Researcher: The target is an antitoxin from Rickettsiales: MNSISGTAFRKNLSSVLNTVENDHVPYLIKRKNHKNIILLTEEEYESTKETLYLLSNLANANRIKKSIEQAKRGEFAKVNLDD

The starting minibinder is: SDELEAAIREIVEEVGSPEDYRAILAYRKAGRPKAAVRVLIRLLAKADDKELQLKILEVMASIVREFMEATGNRSYSLRILLSGIEENIAAASQ

A model of the two together, with the target as the first chain:
């Protein structure tokens, strides 16, 4: 991830903003004794939210299948024990 | 590639429709890899066979990689998506 100090960011404001816009990558702005700031375009922020939504759907699809398989194994084992 | 298109056809023949096949190919051609992945996630939810599940995940990754390589687009959101798909592949392979 690209990173820059707060002082260097002030000196290179336009260049940093252009890089974020053109390269579709975040910048990390570091300041002594402050929280780090991630700089993104609004478009990249929304695109990242979409990606996280897709990954959530992917994880749900896998979890549901594992739960069904575990239930089938439990039901099969229970039936054998009750027989 | 022809191999990727063949893999998509095999997936759709097992758990999809001709409309799904056309949509995935159209999104791939239009440079919309996330839209293609969205369709494949719906197909993954229908897949009961572990080999088919793994094939679907691998096709998702291949579509995203192909787009990133062909366009040079290395956006943060695409890198996160690919990394997440690869984590699911690794988990499914164990």
């Amino acid at each position: 991830m690209n990173s820059i100090s707060g002082t260097a960011f002030r000196k290179n404001l336009s260049s940093v903003l252009n890089t974020v816009e053109n390269d579709h990558v975040p910048y990390l702005i570091k300041r002594k004794n402050h929280k780090n700031i991630i700089l993104l375009t609004e478009e990249e922020y929304e695109s990242t939210k979409e990606t996280l939504y897709l990954l959530s759907n992917l994880a749900n699809a896998n979890r549901i299948k594992k739960s069904i398989e575990q239930a089938k194994r439990g039901e099969f084992a229970k039936v054998n024990l009750d027989d | 590639s022809d191999e990727l298109e063949a893999a998509i056809r095999e997936i759709v023949e097992e758990v999809g429709s001709p409309e799904d096949y056309r949509a995935i190919l159209a999104y791939r051609k239009a440079g919309r890899p996330k839209a293609a992945v969205r369709v494949l996630i719906r197909l993954l939810a229908k897949a009961d066979d572990k080999e088919l599940q793994l094939k679907i995940l691998e096709v998702m990754a291949s579509i995203v990689r192909e787009f990133m390589e062909a366009t040079g687009n290395r956006s943060y959101s695409l890198r996160i998506l690919l990394s997440g798909i690869e984590e699911n592949i690794a988990a499914a392979s164990q």

Modeller: All structures and outcomes here are computed, not measured in experiments.

Researcher: Take I41R+A45D+D48S+L81Y. Binder I41 packs against target L54, N57 and L58, and L81 against target T51 and L55. A45's backbone hydrogen-bonds to target K65, while D48 grazes K65 and E69. Would this mutant lose grip?

Modeller: Yes, its predicted grip loosens greatly, and no reliable pose emerges. Arginine may suit the leucine patch poorly, but four simultaneous substitutions obscure the cause. The starting design remains the parent.

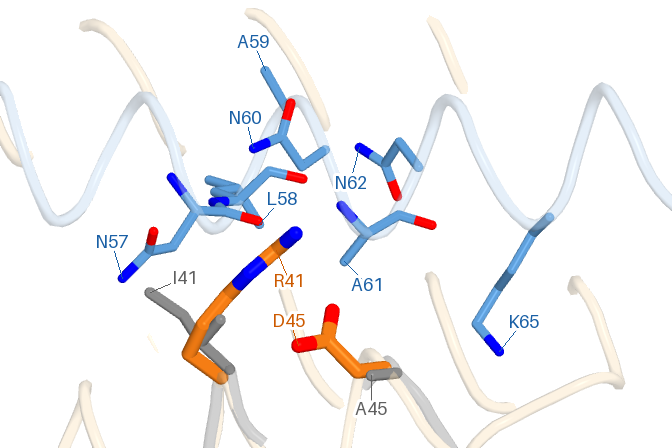
I41R and A45D overlaid on the parent's pose near target L58, A61 and K65, with old side chains gray, new ones orange and target residues blue. These views use one predicted model apiece and draw its polar contacts as dashes; the text counts only contacts that most of the models share.

Researcher: I41M+A47V changes that same isoleucine and a loop alanine whose backbone bonds to target K65. Would it bind less well than the parent?

Modeller: Yes, less well, the prediction says. Methionine reaches the same three target residues, but V47 loses the K65 bond. That loss or methionine's greater flexibility could be responsible. Neither is kept.

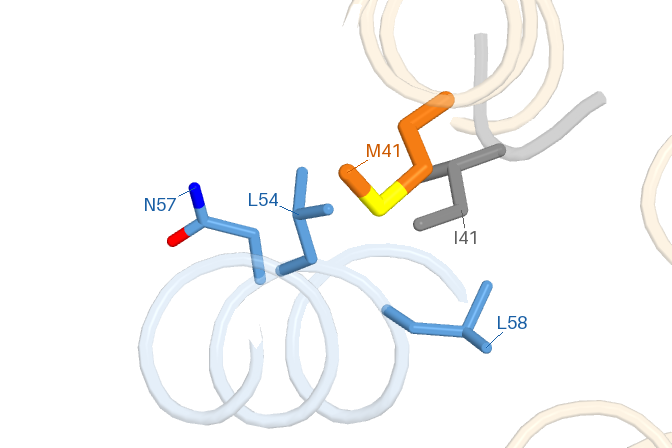
I41M beside target L54, N57 and L58.

Researcher: Next is K34Q, in helix 3. The lysine hydrogen-bonds to target S47 and T51 and lies against L54. Is the mutant predicted to bind more strongly?

Modeller: Yes, it appears stronger and becomes the parent. Glutamine keeps those contacts and adds packing on target E50, although binder L44 slips off target A61. A neutral amide, able to donate and accept hydrogen bonds, probably costs less to bury among these hydroxyls than a charge.

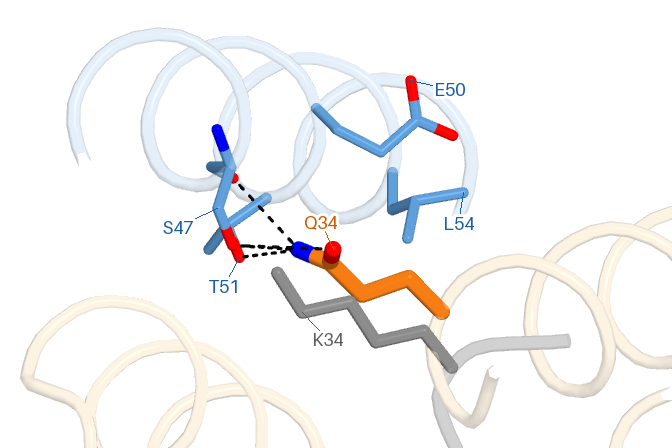
K34Q with target S47, E50, T51 and L54.

Researcher: Consider R38T+A47L+R74M+R79K. Binder R38 forms a salt bridge with target E50 and packs on L54, and A47 bonds to target K65. R74 brushes target H24 and V25, and R79 only V25. Does this make the binder less effective?

Modeller: Yes, it is modelled as less effective, so the parent stays. L47 retains the backbone bond, M74 remains peripheral and K79 makes no lasting contact. The short T38 gives up the salt bridge and most of its packing, a plausible but unisolated cause.

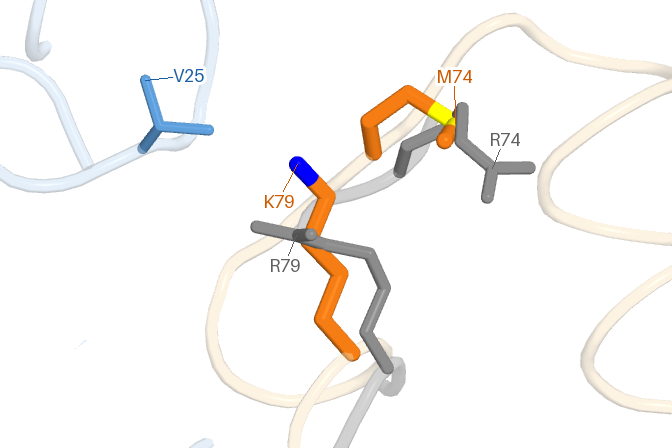
R74M and R79K near target V25.

Researcher: In L44F+L57I, binder L44 holds target K65 through its backbone, and L57 rests on target L58. Would the grip weaken?

Modeller: No, it is predicted to tighten, and both substitutions carry forward. F44 keeps the backbone bond and spreads over target L58, A61, N62 and K65. I57 has no steady contact here, while binder K50 gains a salt bridge with target E69. The ring probably fills space that leucine leaves empty, though neither substitution appears alone.

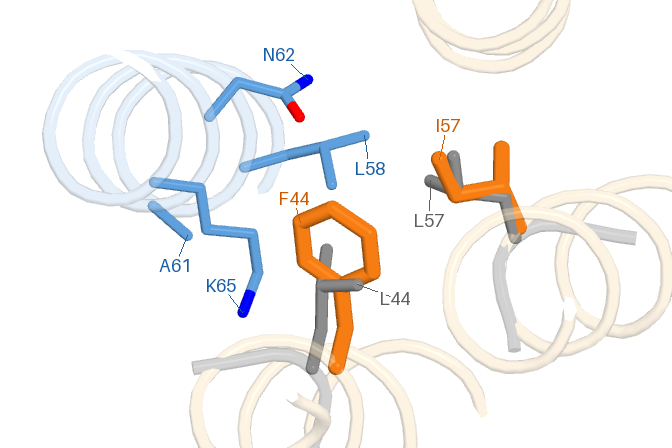
L44F and L57I with target L58, A61, N62 and K65.

Researcher: K50N+S77K alters that bridging lysine and a helix 5 serine that hydrogen-bonds to target E44, S47 and T51 and nestles against T48. Would it bind less well?

Modeller: Yes, far less well in the model, and it is dropped. N50 hardly reaches target E69. K77 still touches target E44 and S47 but loses T48 and T51, and neighbouring contacts break too. The site may be too tight for lysine, with the lost bridge adding to the cost.

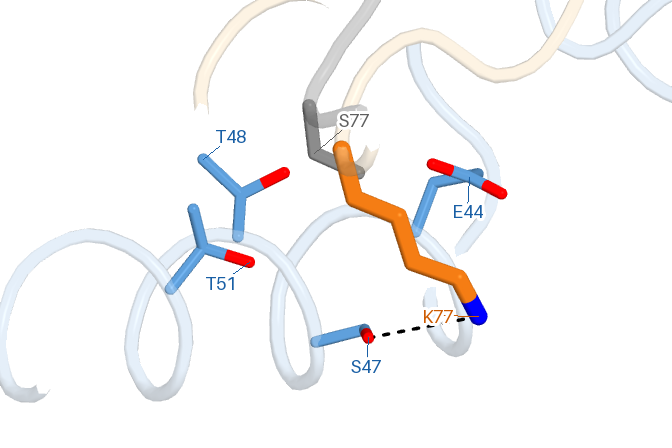
S77K among target E44, S47, T48 and T51.

Researcher: Now Q34K+Q53E+I80L+N88E. Binder Q34 bonds to target S47 and T51, Q53 leans on target K65, and I80 on target T51. N88 touches target L58 and hydrogen-bonds to N62. Is stronger binding predicted?

Modeller: No, it appears much weaker, with no dependable pose, so the parent stands. Restoring lysine undoes an earlier gain, but the starting design docks with it, so the other substitutions probably contribute.

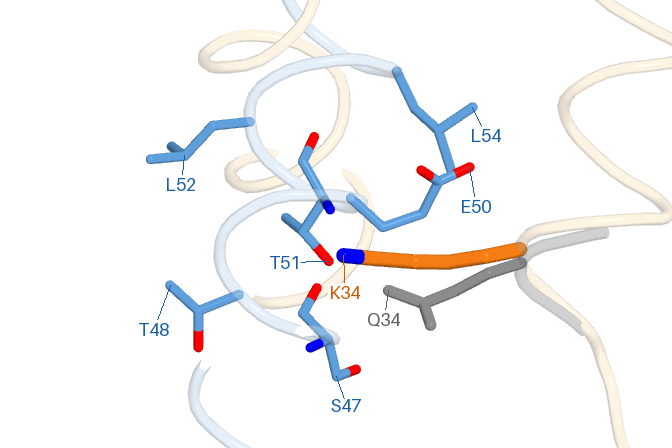
Q34K overlaid on the parent's pose near target S47, E50, T51 and L54.

Researcher: What about F44T+A47P+M60I+Y76G? Binder F44 covers target L58, A61, N62 and K65, A47 bonds to K65, and M60 touches L58. Y76 packs on target P26 and bonds through its backbone to E44. Is this binder less effective?

Modeller: Yes, far less by prediction, and it is discarded. Its placement is too uncertain to read contacts. Removing two aromatic rings likely strips away packing, and proline could distort the loop.

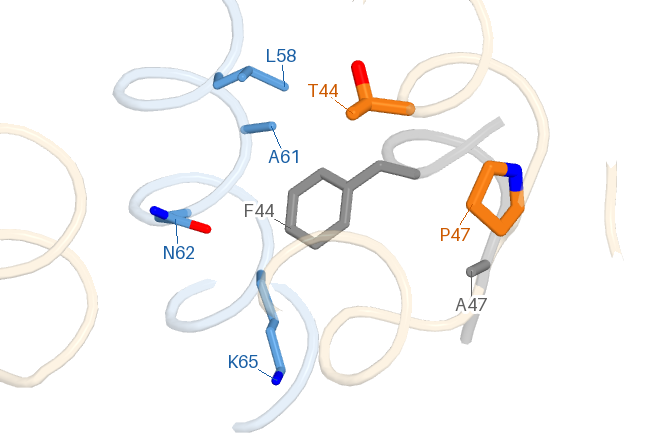
F44T and A47P near target L58, A61, N62 and K65.

Researcher: N88Q lengthens the binder amide that meets target L58 and N62. Would it lose grip?

Modeller: No, the computed grip is about the same, so asparagine stays. Glutamine keeps both partners and adds target A59 and a backbone bond to N62, while binder A91's backbone reaches target K66. These extra contacts bring no clear benefit.

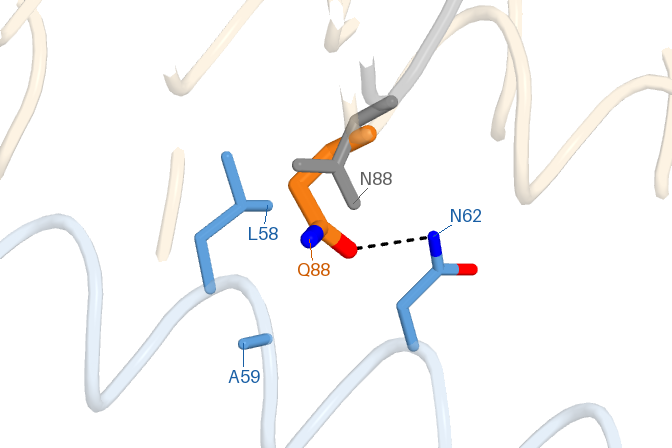
N88Q with target L58, A59 and N62.

Researcher: In A45V+S75I, binder A45 bonds through its backbone to target K65, and loop residue S75 sits against target H24. Would it bind less well?

Modeller: Yes, it is expected to bind far less well and finds no convincing pose. Both are set aside. Branched side chains may crowd places where small residues let the backbone approach, though either substitution could be responsible.

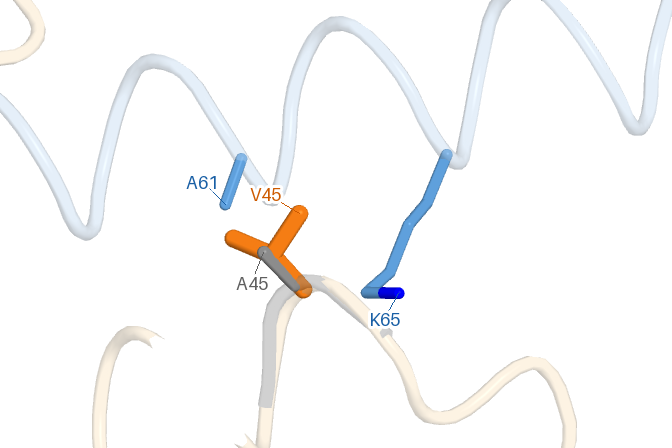
A45V overlaid on the parent's pose near target A61 and K65.

Researcher: Take K46R+A47W+N73D+S77D. Binder K46 skims target K65, A47 bonds to it, N73 touches target H24, and S77 bonds to target E44, S47 and T51. Is binding predicted to strengthen?

Modeller: No, it appears far weaker, and the parent is unchanged. W47 keeps the backbone bond, but R46 and D73 lack steady contacts. D77 loses target T48 and T51 and puts negative charge beside E44, and the binder's bridge to E69 disappears. Repulsion may contribute, but the lysine mutant loses the same two threonines, suggesting that size matters at 77.

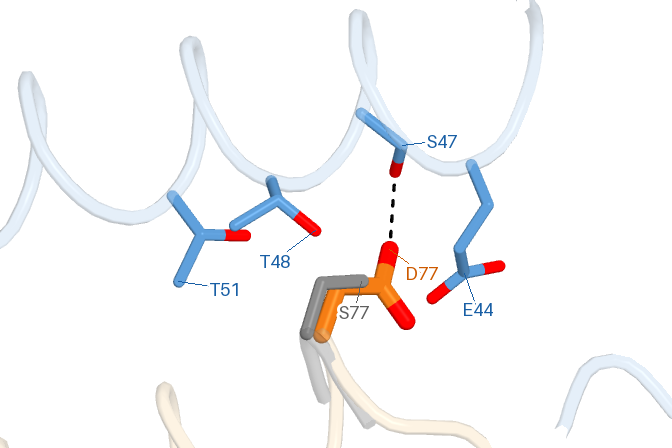
S77D among target E44, S47, T48 and T51.

Researcher: Next, N73Q+Y76W+A91E+A92V. Binder N73 touches target H24, Y76 contacts target P26 and E44, and neither alanine has a steady partner. Does the binder become less effective?

Modeller: No, it is predicted to be more effective and becomes the parent. W76 keeps its contacts, adds target M1 and pairs backbones with H24, which Q73 still touches. E91's backbone bonds to target K66, while V92 only grazes N62 and K66. The broader ring may help, but the credit cannot be divided.

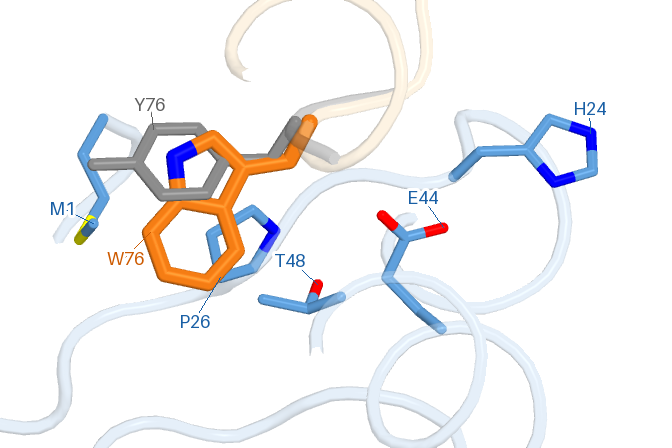
Y76W with target M1, H24, P26 and E44.

Researcher: Consider R38Y+K50Y+I80H+I85V. Binder R38 bridges to target E50 and packs on Y53 and L54. Binder K50 bridges to target E69, close to the positive K66 and R73. I80 rests on target T51, and I85 brushes L55 and L58. Would the grip loosen?

Modeller: Yes, the modelled grip loosens, so none is kept. Y38 preserves the packing, and H80 and V85 keep similar contacts, but both salt bridges vanish. Their loss probably outweighs a new one between binder E91 and target K66.

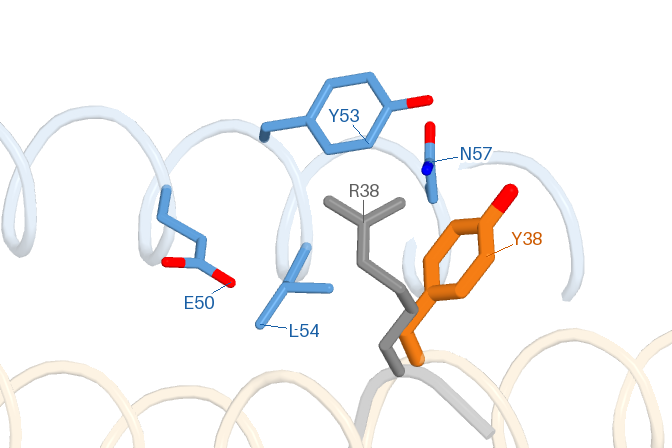
R38Y beside target E50, Y53, L54 and N57.

Researcher: I80L+N88Q changes the binder's contacts with target T51 and with L58 and N62, respectively. Would it bind less well?

Modeller: No, about as well by prediction, and the parent stays. L80 only skims target T48, T51 and L55, while Q88 adds A59. The bridge to target E69 gives way to one with K66, so gains and losses may cancel.

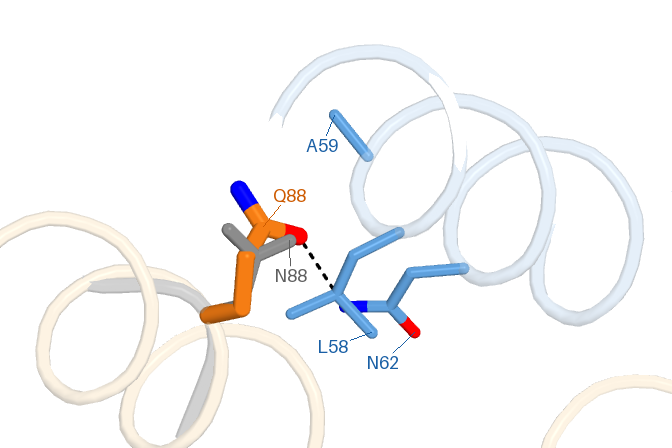
N88Q, from the mutant with I80L, near target L58, A59 and N62.

Researcher: Q53M+N88Q pairs that amide substitution with one at binder Q53, which lies along target K65. Is it predicted to bind more strongly?

Modeller: No, it appears comparable and is not adopted. Methionine also packs on K65, suggesting this contact needs no amide. Q88 again reaches target A59, and the same salt bridges trade places.

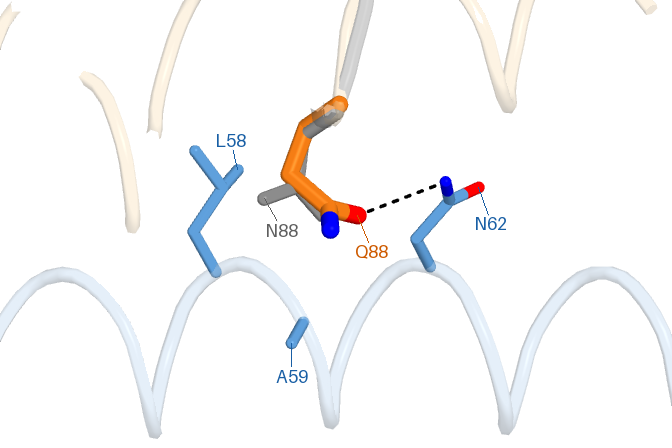
N88Q, from the mutant with Q53M, near target L58, A59 and N62.

Researcher: And N88Q alone in this parent, where asparagine contacts target L58 and N62? Is it less effective?

Modeller: No, it is computed to be equally effective, so N88 remains. Glutamine keeps the N62 bonds and adds target A59. Either amide seems to suffice.

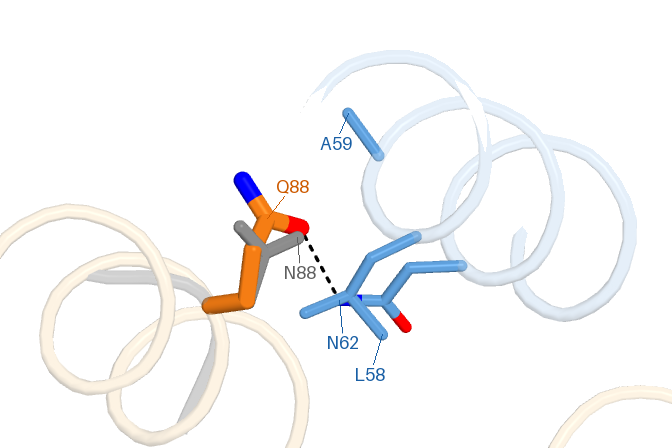
N88Q alone beside target L58, A59 and N62.

Researcher: A90R replaces a helix 5 alanine with no steady target contact. Would it lose grip?

Modeller: No, the predicted grip holds about level, and alanine stays. Arginine finds no partner either, probably explaining the indifference. Elsewhere, binder S75 trades target H24 for E44.

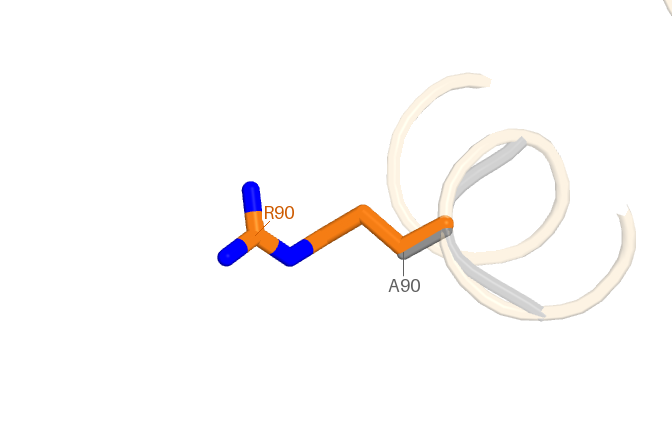
A90R, with no target residue close enough to show.

Researcher: Y21E changes a helix 2 tyrosine that also lacks a target partner. Would it bind less well?

Modeller: No, about as well in the model, and tyrosine stays. Glutamate likewise appears too distant to matter.

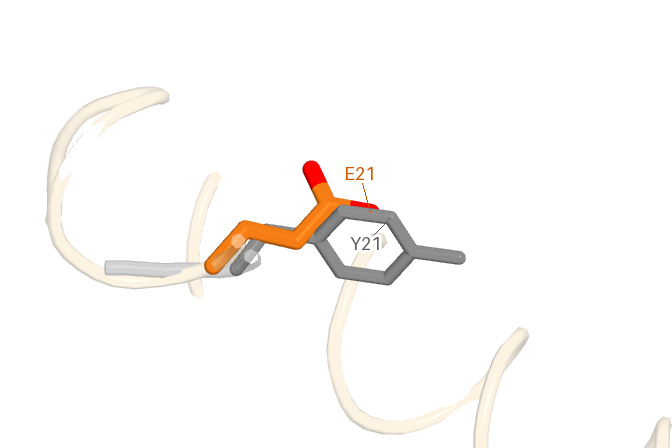
Y21E, with no target residue nearby.

Researcher: Which design is best overall?

Modeller: The one carrying K34Q+L44F+L57I+N73Q+Y76W+A91E+A92V, predicted to bind far better than the start, with a confidently modelled interface: SDELEAAIREIVEEVGSPEDYRAILAYRKAGRPQAAVRVLIRLFAKADDKELQLKIIEVMASIVREFMEATGQRSWSLRILLSGIEENIAEVSQ

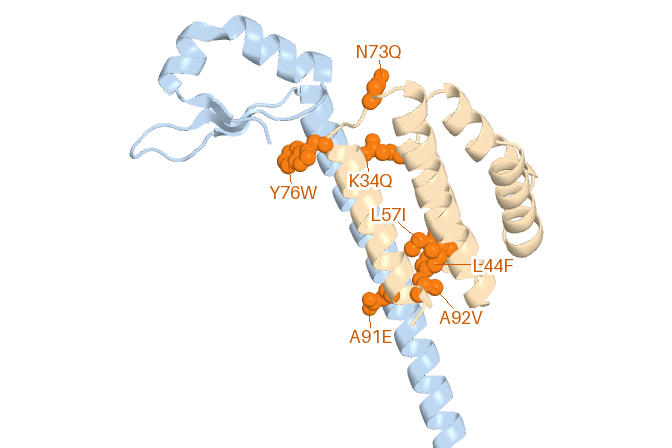
The final complex, with the target pale blue, the binder pale orange and substituted side chains as orange spheres.

Researcher: What does this target want from a binder?

Modeller: The predictions favor a hydrophobic core of binder F44, I41, I57, M60 and L81 over target L54, L55 and L58, with W76 covering target M1 and P26. They favor neutral hydrogen bonding to target S47 and T51, through glutamine at binder 34 and a small serine at 77. Binder R38 and K50 supply positive charges for target E50 and E69, and either amide at binder 88 serves target N62.

They argue against charge at binder 41 or 77, bulk at 45 or 75, and removing the aromatic rings or salt bridges. Those cautions come from combined substitutions, so each is less certain than the isolated preference for Q34.